# Side-chain recognition between a nanobody and a YbgC/FadM thioesterase

The target was a YbgC/FadM family acyl-CoA thioesterase from Pseudomonadota, possibly one domain of a larger protein. Its binding site lay mainly on β-strands, with neighbouring loops and a helix at the margins.

Target sequence: MHKNFFHNVKVYYEDTDAGGIVYYANYLKFLERARTEALVTLGFNNKKIKNDFEAQIIVKSCNIEYKISAHLEDELTIRSFVKSITKTSFFMNQFIKRGEDLIVEAKVHLVFVNKEGKPMKIPDTLFQDFKPYFCDTIKL

Starting nanobody (VHH): EVKLVESGGGLVQPGGSLRLSCAASGSLSSLFAVGWYRQTPGKQRDLVADITNNRATWYGDSVKGRFTISRDNTKNTVYLQMNSLKPEDTAVYYCYGFDRRNNDYWGQGTQVTVSS

This is the structural model for those sequences.
């Protein structure tokens, strides 16, 4: 059984364009908030990662598909899980839904980097805390 | 503490329908998501469907289009409508939920058997 992370977002005026729908680039912000809240669920945050490990998590790539538009005051749920994890990287799948409607599907490649910006080993404590959230297709 | 109690399991013919209910003893609204997992002997539990407090829904691939999950906060109950049932749907169905702190809550399970 694989656990998932969930995060709710309400669409405000600042998220929409002149046509009244969410501006496509703002979905990346919703996805990032969901990933930050996943760290919080595990007892971490970006400041703790920097202070405790002299490190940060950066996005190396993002593949995003926009299925249906979201509108002002829509209530969205972002579902996130870890597809796979390597020594230095997380591969996460993220889905944004409004009720039954799939709004966005994304695949995100995240890298753990040191203060010089070079990839570094994911700390063992963080790796173990993410482990229950694998949709594991590769045995570690 | 939330307790989840399933009902509505039983024996049904292939192509038939069944409705499972999951009643929460605490407030259902305290759960971020509630849903159903199923287990056949010797296998791990598989997601059947879940629904969030914002009513976002997810379905396992094998049940999508045949099963419908719904959530009634006023009745403190989650429902799973199972249509077009197949023998491979035979399993123990567990109500499952978790809160914002990621604490897990499991029901006791209810048997669903699809056979002629």
């Amino acid at each position: 059984m694989h656990k998932n992370f969930f995060h709710n977002v309400k669409v405000y005026y600042e998220d929409t364009d002149a046509g009244g729908i969410v501006y496509y680039a703002n979905y990346l912000k919703f996805l990032e908030r969901a990933r930050t809240e996943a760290l919080v669920t595990l007892g971490f945050n970006n400041k703790k990662i920097k202070n405790d490990f002299e490190a940060q998590i950066i996005v190396k790539s993002c593949n995003i598909e926009y299925k249906i538009s979201a509108h002002l005051e829509d209530e969205l749920t972002i579902r996130s899980f870890v597809k796979s994890i390597t020594k230095t990287s997380f591969f996460m799948n993220q889905f944004i839904k409004r009720g039954e409607d799939l709004i966005v599907e994304a695949k995100v490649h995240l890298v753990f980097v040191n203060k010089e910006g070079k990839p570094m080993k994911i700390p063992d404590t963080l790796f173990q805390d993410f482990k229950p959230y694998f949709c594991d297709t590769i045995k570690l | 503490e939330v307790k989840l109690v399933e009902s509505g399991g039983g024996l049904v013919q292939p192509g038939g329908s069944l409705r499972l209910s999951c009643a929460a003893s605490g407030s259902l609204s305290s759960l971020f998501a509630v849903g159903w997992y199923r287990q056949t002997p010797g296998k791990q539990r598989d997601l059947v469907a879940d629904i969030t407090n914002n009513r976002a829904t997810w379905y396992g691939d094998s049940v999508k289009g045949r099963f419908t999950i719904s959530r009634d906060n006023t009745k403190n109950t989650v429902y799973l409508q199972m249509n077009s049932l197949k023998p491979e749907d035979t399993a123990v169905y567990y109500c499952y939920g978790f809160d914002r702190r990621n604490n897990d809550y499991w029901g006791q399970g209810t048997q669903v058997t699809v056979s002629s």

Residues were numbered sequentially along each chain, without an antibody numbering scheme. All structures were computer models, and the effects on binding were predicted from them, not measured.

The starting nanobody met the target's strands around Phe6, Asn8, Thr77, Arg79 and Lys97, largely through CDR2, while CDR3 and framework residues reached the target's N-terminus. Each variant was built on and compared with the reference, the best design up to that point, beginning with the starting nanobody.

## Gln52 and Phe54

Glutamine in place of Thr52, with phenylalanine in place of Asn54, gave a large predicted loss. In the reference CDR2, Thr52 lay against target Phe6 and Thr77, and Asn54 hydrogen-bonded to target Asn8. The variant could not be placed reliably, leaving the cost of each substitution unknown.

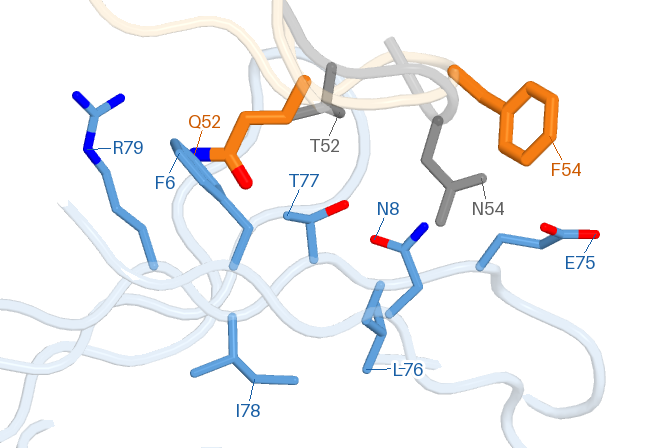
Gln52 and Phe54 overlaid on the reference pose near target Phe6, Asn8 and Thr77, with old side chains gray, new ones orange and target residues blue. Only one of the repeated predictions is pictured each time, with dashes for its possible hydrogen bonds; the text goes by what most predictions agree on, which may be fewer bonds.

## Tyr32 and Phe58

Tyrosine in place of Phe32 and phenylalanine in place of Trp58 were together predicted to be strongly deleterious. Phe32 of CDR1 had covered target Phe6, His7 and Asn8, while Trp58 of CDR2 spanned target Phe6, Thr77, Arg79 and Lys97. Both positions stayed aromatic, yet no dependable binding mode emerged.

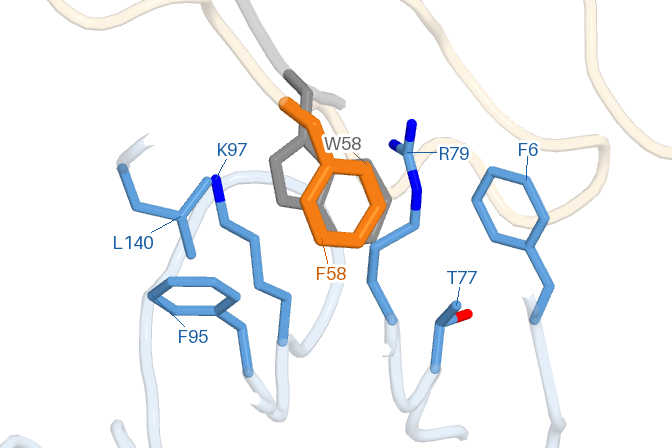
Phenylalanine in place of Trp58, with target Phe6, Thr77, Arg79 and Lys97.

## Asn50 and Arg54

Predicted affinity fell sharply with asparagine in place of Asp50 and arginine in place of Asn54. The variant's orientation was uncertain. Neutralizing Asp50 in CDR2 precluded its salt bridge with target Arg79, a plausible cause, although the Asn54 hydrogen bond to target Asn8 may also have mattered.

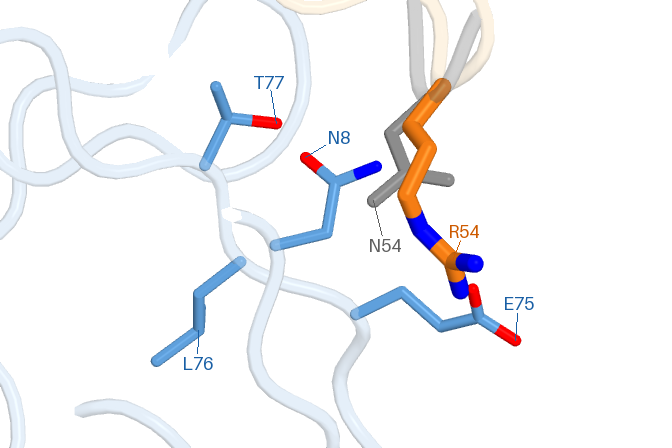
Arginine in place of Asn54, overlaid on the reference pose near target Asn8 and Glu75.

## Trp32 and Thr58

Tryptophan in place of Phe32, combined with threonine in place of Trp58, brought a large predicted loss. No convincing complex was modelled. The bigger ring may have crowded target Phe6 and Asn8, or threonine may have left the surface beneath Trp58 uncovered.

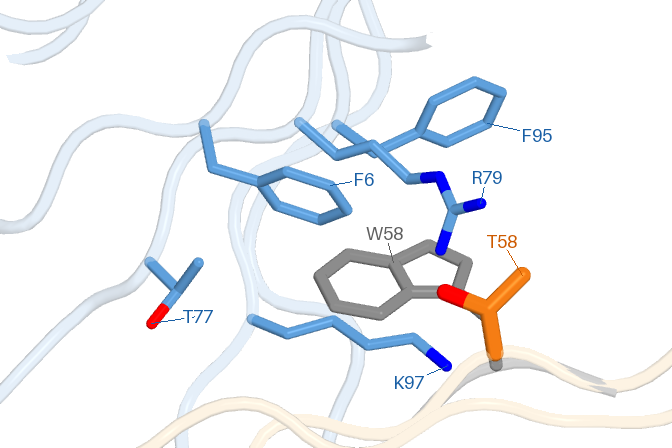
Threonine in place of Trp58, overlaid on the reference pose near target Thr77, Arg79 and Lys97.

## Trp102

Tryptophan in place of Asn102 was predicted to be deleterious. This CDR3 asparagine had touched target Thr41 and hydrogen-bonded to target Tyr133. Tryptophan kept the Thr41 contact, hydrogen-bonded to it and reached target Phe5, but gave up Tyr133. The extra packing apparently did not repay the lost bond or the added bulk.

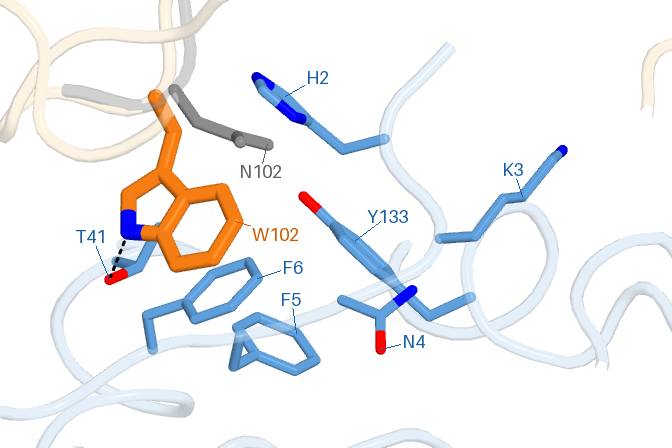
Tryptophan in place of Asn102, with target Phe5, Thr41 and Tyr133.

## Ala57

Alanine in place of Thr57 was predicted to be neutral and was not retained. This CDR2 position hydrogen-bonded to target Lys97 and Gly99 through its backbone, which alanine preserved. Packing against target Glu100 disappeared, while binder Tyr59 gained a hydrogen bond to that glutamate. The threonine side chain therefore seemed dispensable.

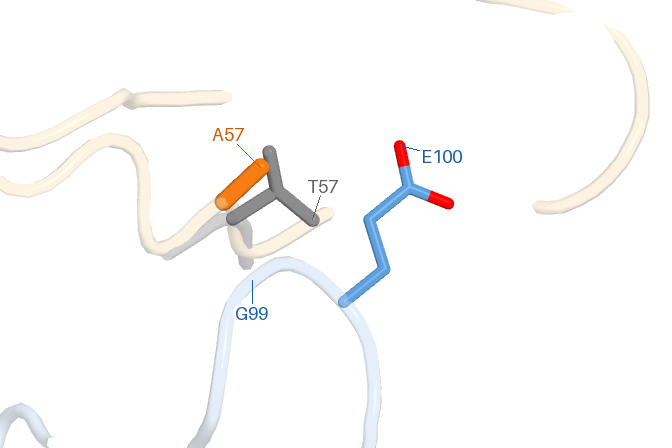
Alanine in place of Thr57, with target Gly99 and Glu100.

## His57

With histidine in place of Thr57, predicted affinity decreased greatly. The model settled on no trustworthy arrangement. Since alanine was tolerated, the likelier problem was the added ring, which may have kept the backbone from approaching target Lys97 and Gly99.

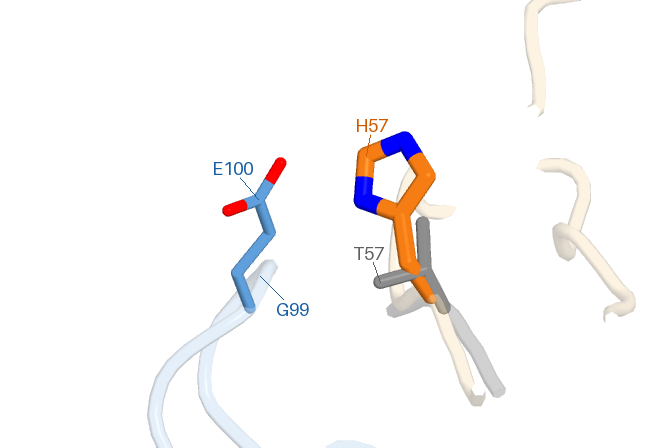
Histidine in place of Thr57, with target Gly99 and Glu100.

## Glu50 and Tyr56

A large predicted loss followed glutamate in place of Asp50 and tyrosine in place of Ala56. The placement of the variant was unresolved. Glutamate kept the charge but may have overreached target Arg79, and tyrosine may not have fitted where the small Ala56 of CDR2 met target Thr77.

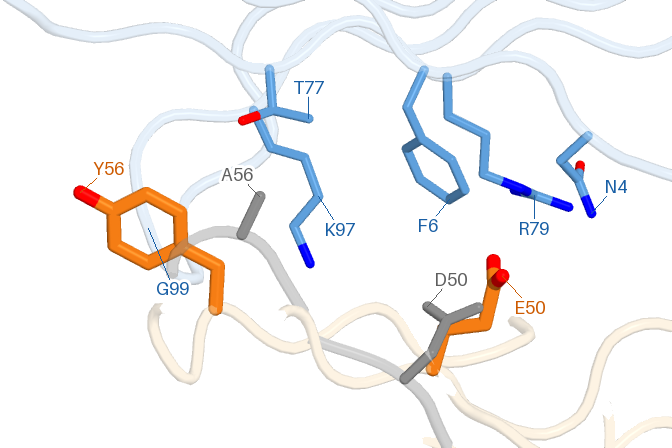
Glu50 and Tyr56 in place of aspartate and alanine, with target Phe6, Thr77 and Arg79.

## Asn56 and Asp57

Asparagine in place of Ala56, with aspartate in place of Thr57, was predicted to be highly deleterious. The variant lacked a credible pose. Asparagine may have disturbed the packing on target Thr77, or aspartate may have been repelled by target Glu100.

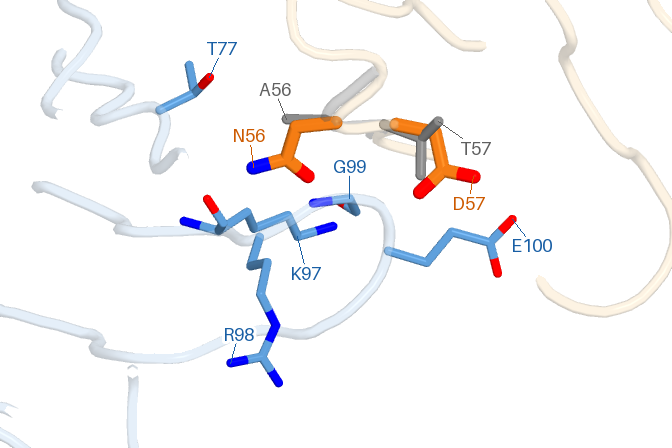
Asn56 and Asp57 overlaid on the reference pose near target Thr77, Gly99 and Glu100.

## Thr58

Threonine in place of Trp58, this time alone, sharply decreased predicted affinity. Again no reliable complex emerged, so this substitution could have accounted for the earlier loss alongside Trp32. A broad indole can lie across the long side chains of target Arg79 and Lys97, which threonine was probably too small to cover.

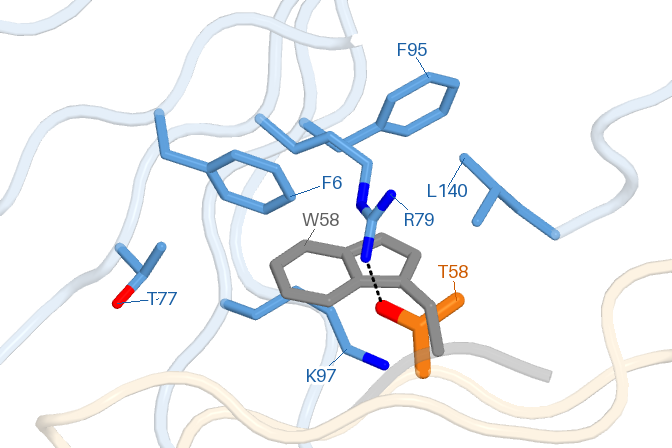
Threonine in place of Trp58, with target Phe6, Thr77, Arg79 and Lys97.

## Phe50

Phenylalanine in place of Asp50 produced a large predicted loss. No well-defined binding mode was found. The substitution removed the charged partner of target Arg79 and added bulk, and either effect could have unsettled the interface.

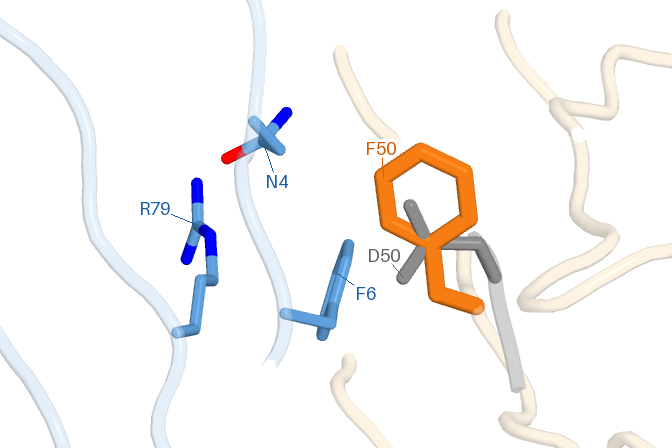
Phenylalanine in place of Asp50, with target Asn4, Phe6 and Arg79.

## Val33

Valine in place of Ala33 was predicted to be beneficial. The CDR1 alanine had only grazed target Phe6, whereas valine packed against the ring, probably filling a small hydrophobic gap. This variant became the reference.

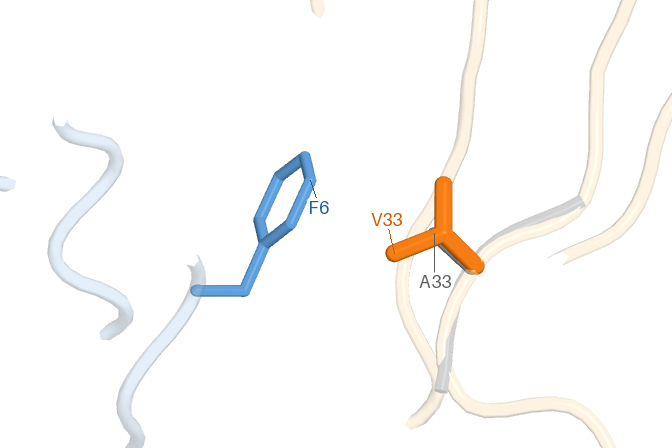
Valine in place of Ala33, with target Phe6.

## Ile33 and Asp53

Predicted affinity decreased with isoleucine in place of Val33 and aspartate in place of Asn53. Position 33 still met target Phe6, and position 53 in CDR2 still hydrogen-bonded to target Asn8. Binder Asn54 gained a hydrogen bond to target Thr77 but stopped packing on Asn8, and binder Thr52 lost Phe6. The larger isoleucine may have displaced its neighbours, though it was not tested alone.

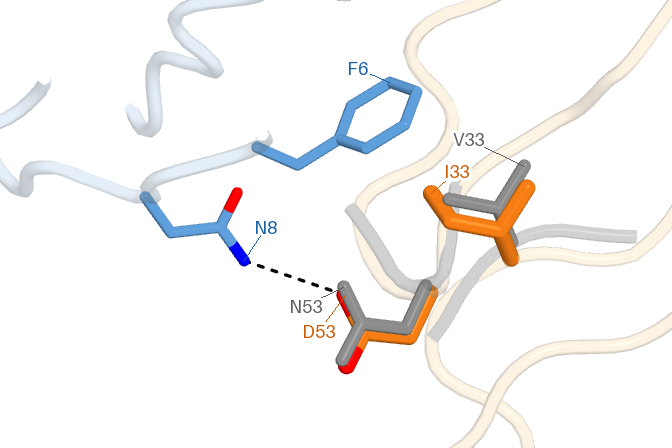
Ile33 and Asp53 in place of valine and asparagine, with target Phe6 and Asn8.

## Leu58

Leucine in place of Trp58 was predicted to be strongly deleterious. In the Val33 reference, tryptophan also reached target Leu140. Leucine kept target Arg79 and Leu140 and added Ile138, but lost Phe6, Thr77 and Lys97. Hydrophobicity alone seemed a poor substitute for a wide, flat ring.

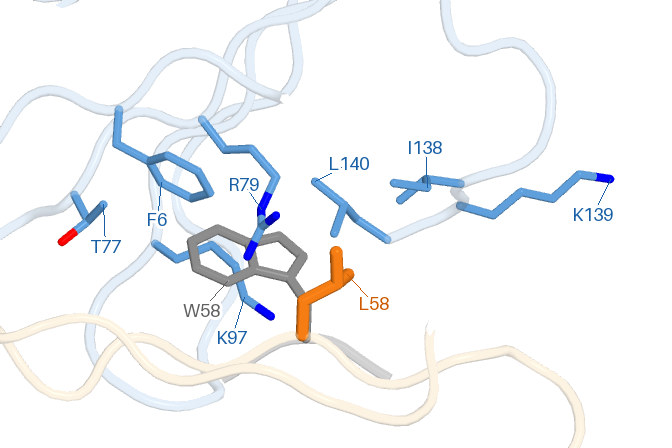
Leucine in place of Trp58, with target Phe6, Thr77, Arg79, Lys97, Ile138 and Leu140.

## Phe58 and Gly102

Phenylalanine in place of Trp58, with glycine in place of Asn102, gave a predicted loss. Phenylalanine retained only target Arg79 among the tryptophan's partners. Glycine lost the hydrogen bond to target Tyr133 and scarcely reached target Lys3 and Thr41. Binder Asp61 also parted from target Lys139, so the cost could not be assigned to one position.

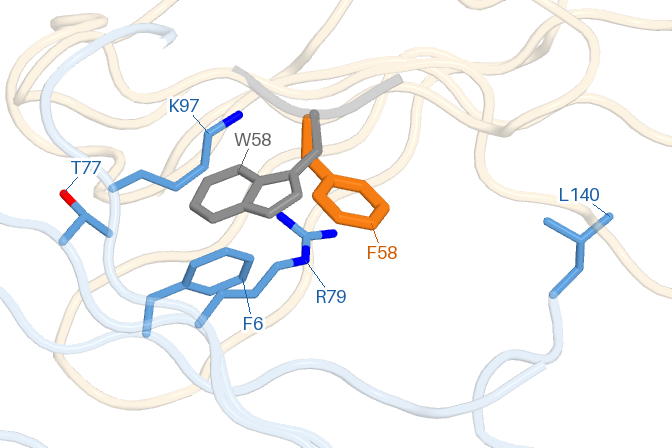
Phenylalanine in place of Trp58, with target Phe6, Thr77, Arg79, Lys97 and Leu140.

## Ile32 and Phe54

Predicted affinity increased with isoleucine in place of Phe32 and phenylalanine in place of Asn54. Isoleucine kept target Phe6 but released Asn8. Phe54 traded the hydrogen bond to target Asn8 for packing across Asn8 and Glu75, whose side chains offer surface to a ring despite their polar ends. Binder Ala56 lost target Thr77, and Trp58 lost target Phe6.

Both substitutions entered the reference, with their separate contributions unknown. Phe54 was thus acceptable in this setting, which cast suspicion on Gln52 in the earlier pairing, although the backgrounds differed.

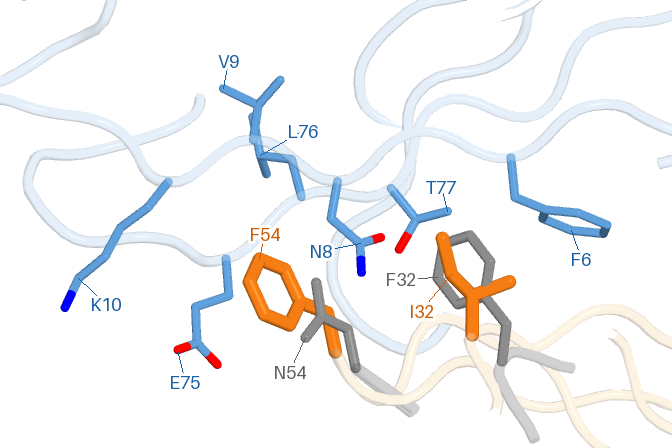
Ile32 and Phe54 in place of phenylalanine and asparagine, with target Phe6, Asn8 and Glu75.

## Asp53 and Gln98

Aspartate in place of Asn53, with glutamine in place of Phe98, yielded a predicted gain. Asp53 maintained the hydrogen bond to target Asn8. In CDR3, Gln98 packed on target Phe6 as phenylalanine had, while its amide added a hydrogen bond to the backbone of target Asn4.

Elsewhere, binder Phe54 extended to target Lys10 and Leu76, framework Gln44 hydrogen-bonded to the backbone of target Met1, and Trp58 lost target Leu140. The new contacts plausibly explained the gain, but neither substitution was isolated. Both were carried into the reference.

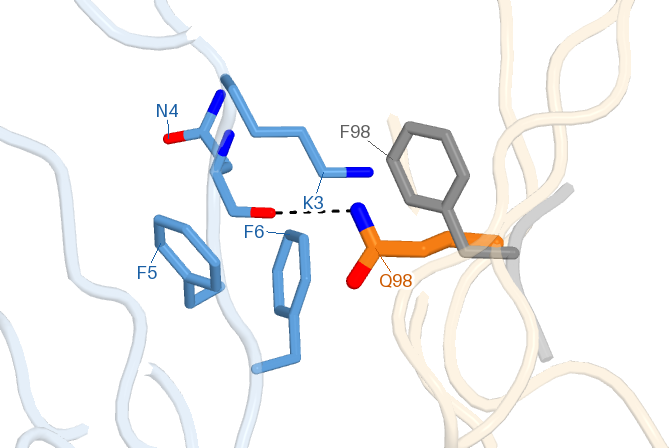
Glutamine in place of Phe98, with target Asn4 and Phe6.

## Glu53 and Phe58

Glutamate in place of Asp53 and phenylalanine in place of Trp58 were jointly predicted to be deleterious. Glutamate still hydrogen-bonded to target Asn8, while phenylalanine kept target Arg79 and Lys97 but lost Thr77. Reduced coverage fitted the other results at position 58, though the longer acid may have contributed.

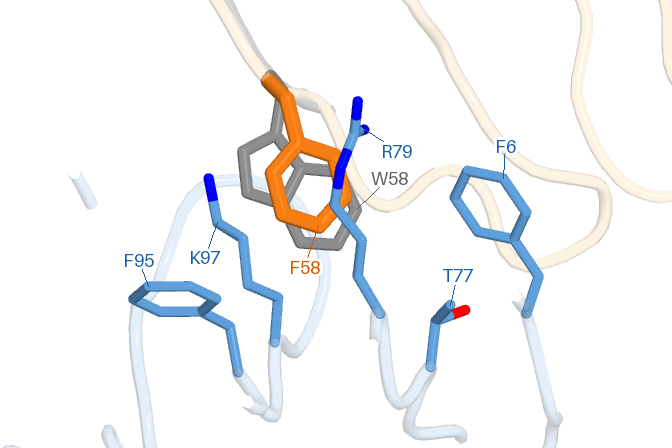
Phenylalanine in place of Trp58, with target Thr77, Arg79 and Lys97.

## The resulting design and the target's preferences

The best design carried Ile32, Val33, Asp53, Phe54 and Gln98. It showed a large predicted gain over the starting nanobody, and its interface was modelled with confidence.

Final sequence: EVKLVESGGGLVQPGGSLRLSCAASGSLSSLIVVGWYRQTPGKQRDLVADITDFRATWYGDSVKGRFTISRDNTKNTVYLQMNSLKPEDTAVYYCYGQDRRNNDYWGQGTQVTVSS

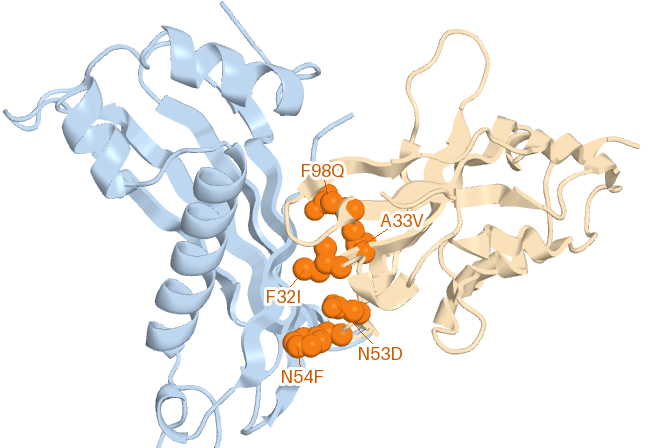
The final complex, with the target pale blue, the nanobody pale orange and side chains that differed from the start as orange spheres.

The predictions favored a CDR2 anchored by Trp58 across target Thr77, Arg79 and Lys97, with Asp50 paired to Arg79. Every variant that replaced either binder residue fared worse. Compact side chains at binder positions 52, 56 and 57 appeared to suit the close approach to target Thr77 and the backbone hydrogen bonds to Lys97 and Gly99.

Around target Phe6, they favored snug packing. Binder Val33 was the only predicted gain traced to a single substitution, while Ile32 and Gln98 were supported as members of pairs. So were Asp53, a hydrogen-bond partner for target Asn8, and Phe54, an aromatic cover for target Asn8, Lys10, Glu75 and Leu76. At the margin, binder Asn102 remained beside target Thr41, Asp104 paired with target Lys3, and framework Tyr37 and Trp106 packed on target Met1.

The predictions argued against a smaller side chain at binder position 58, against exchanging the short acid at 50, and against bulky rings at 57 or 102.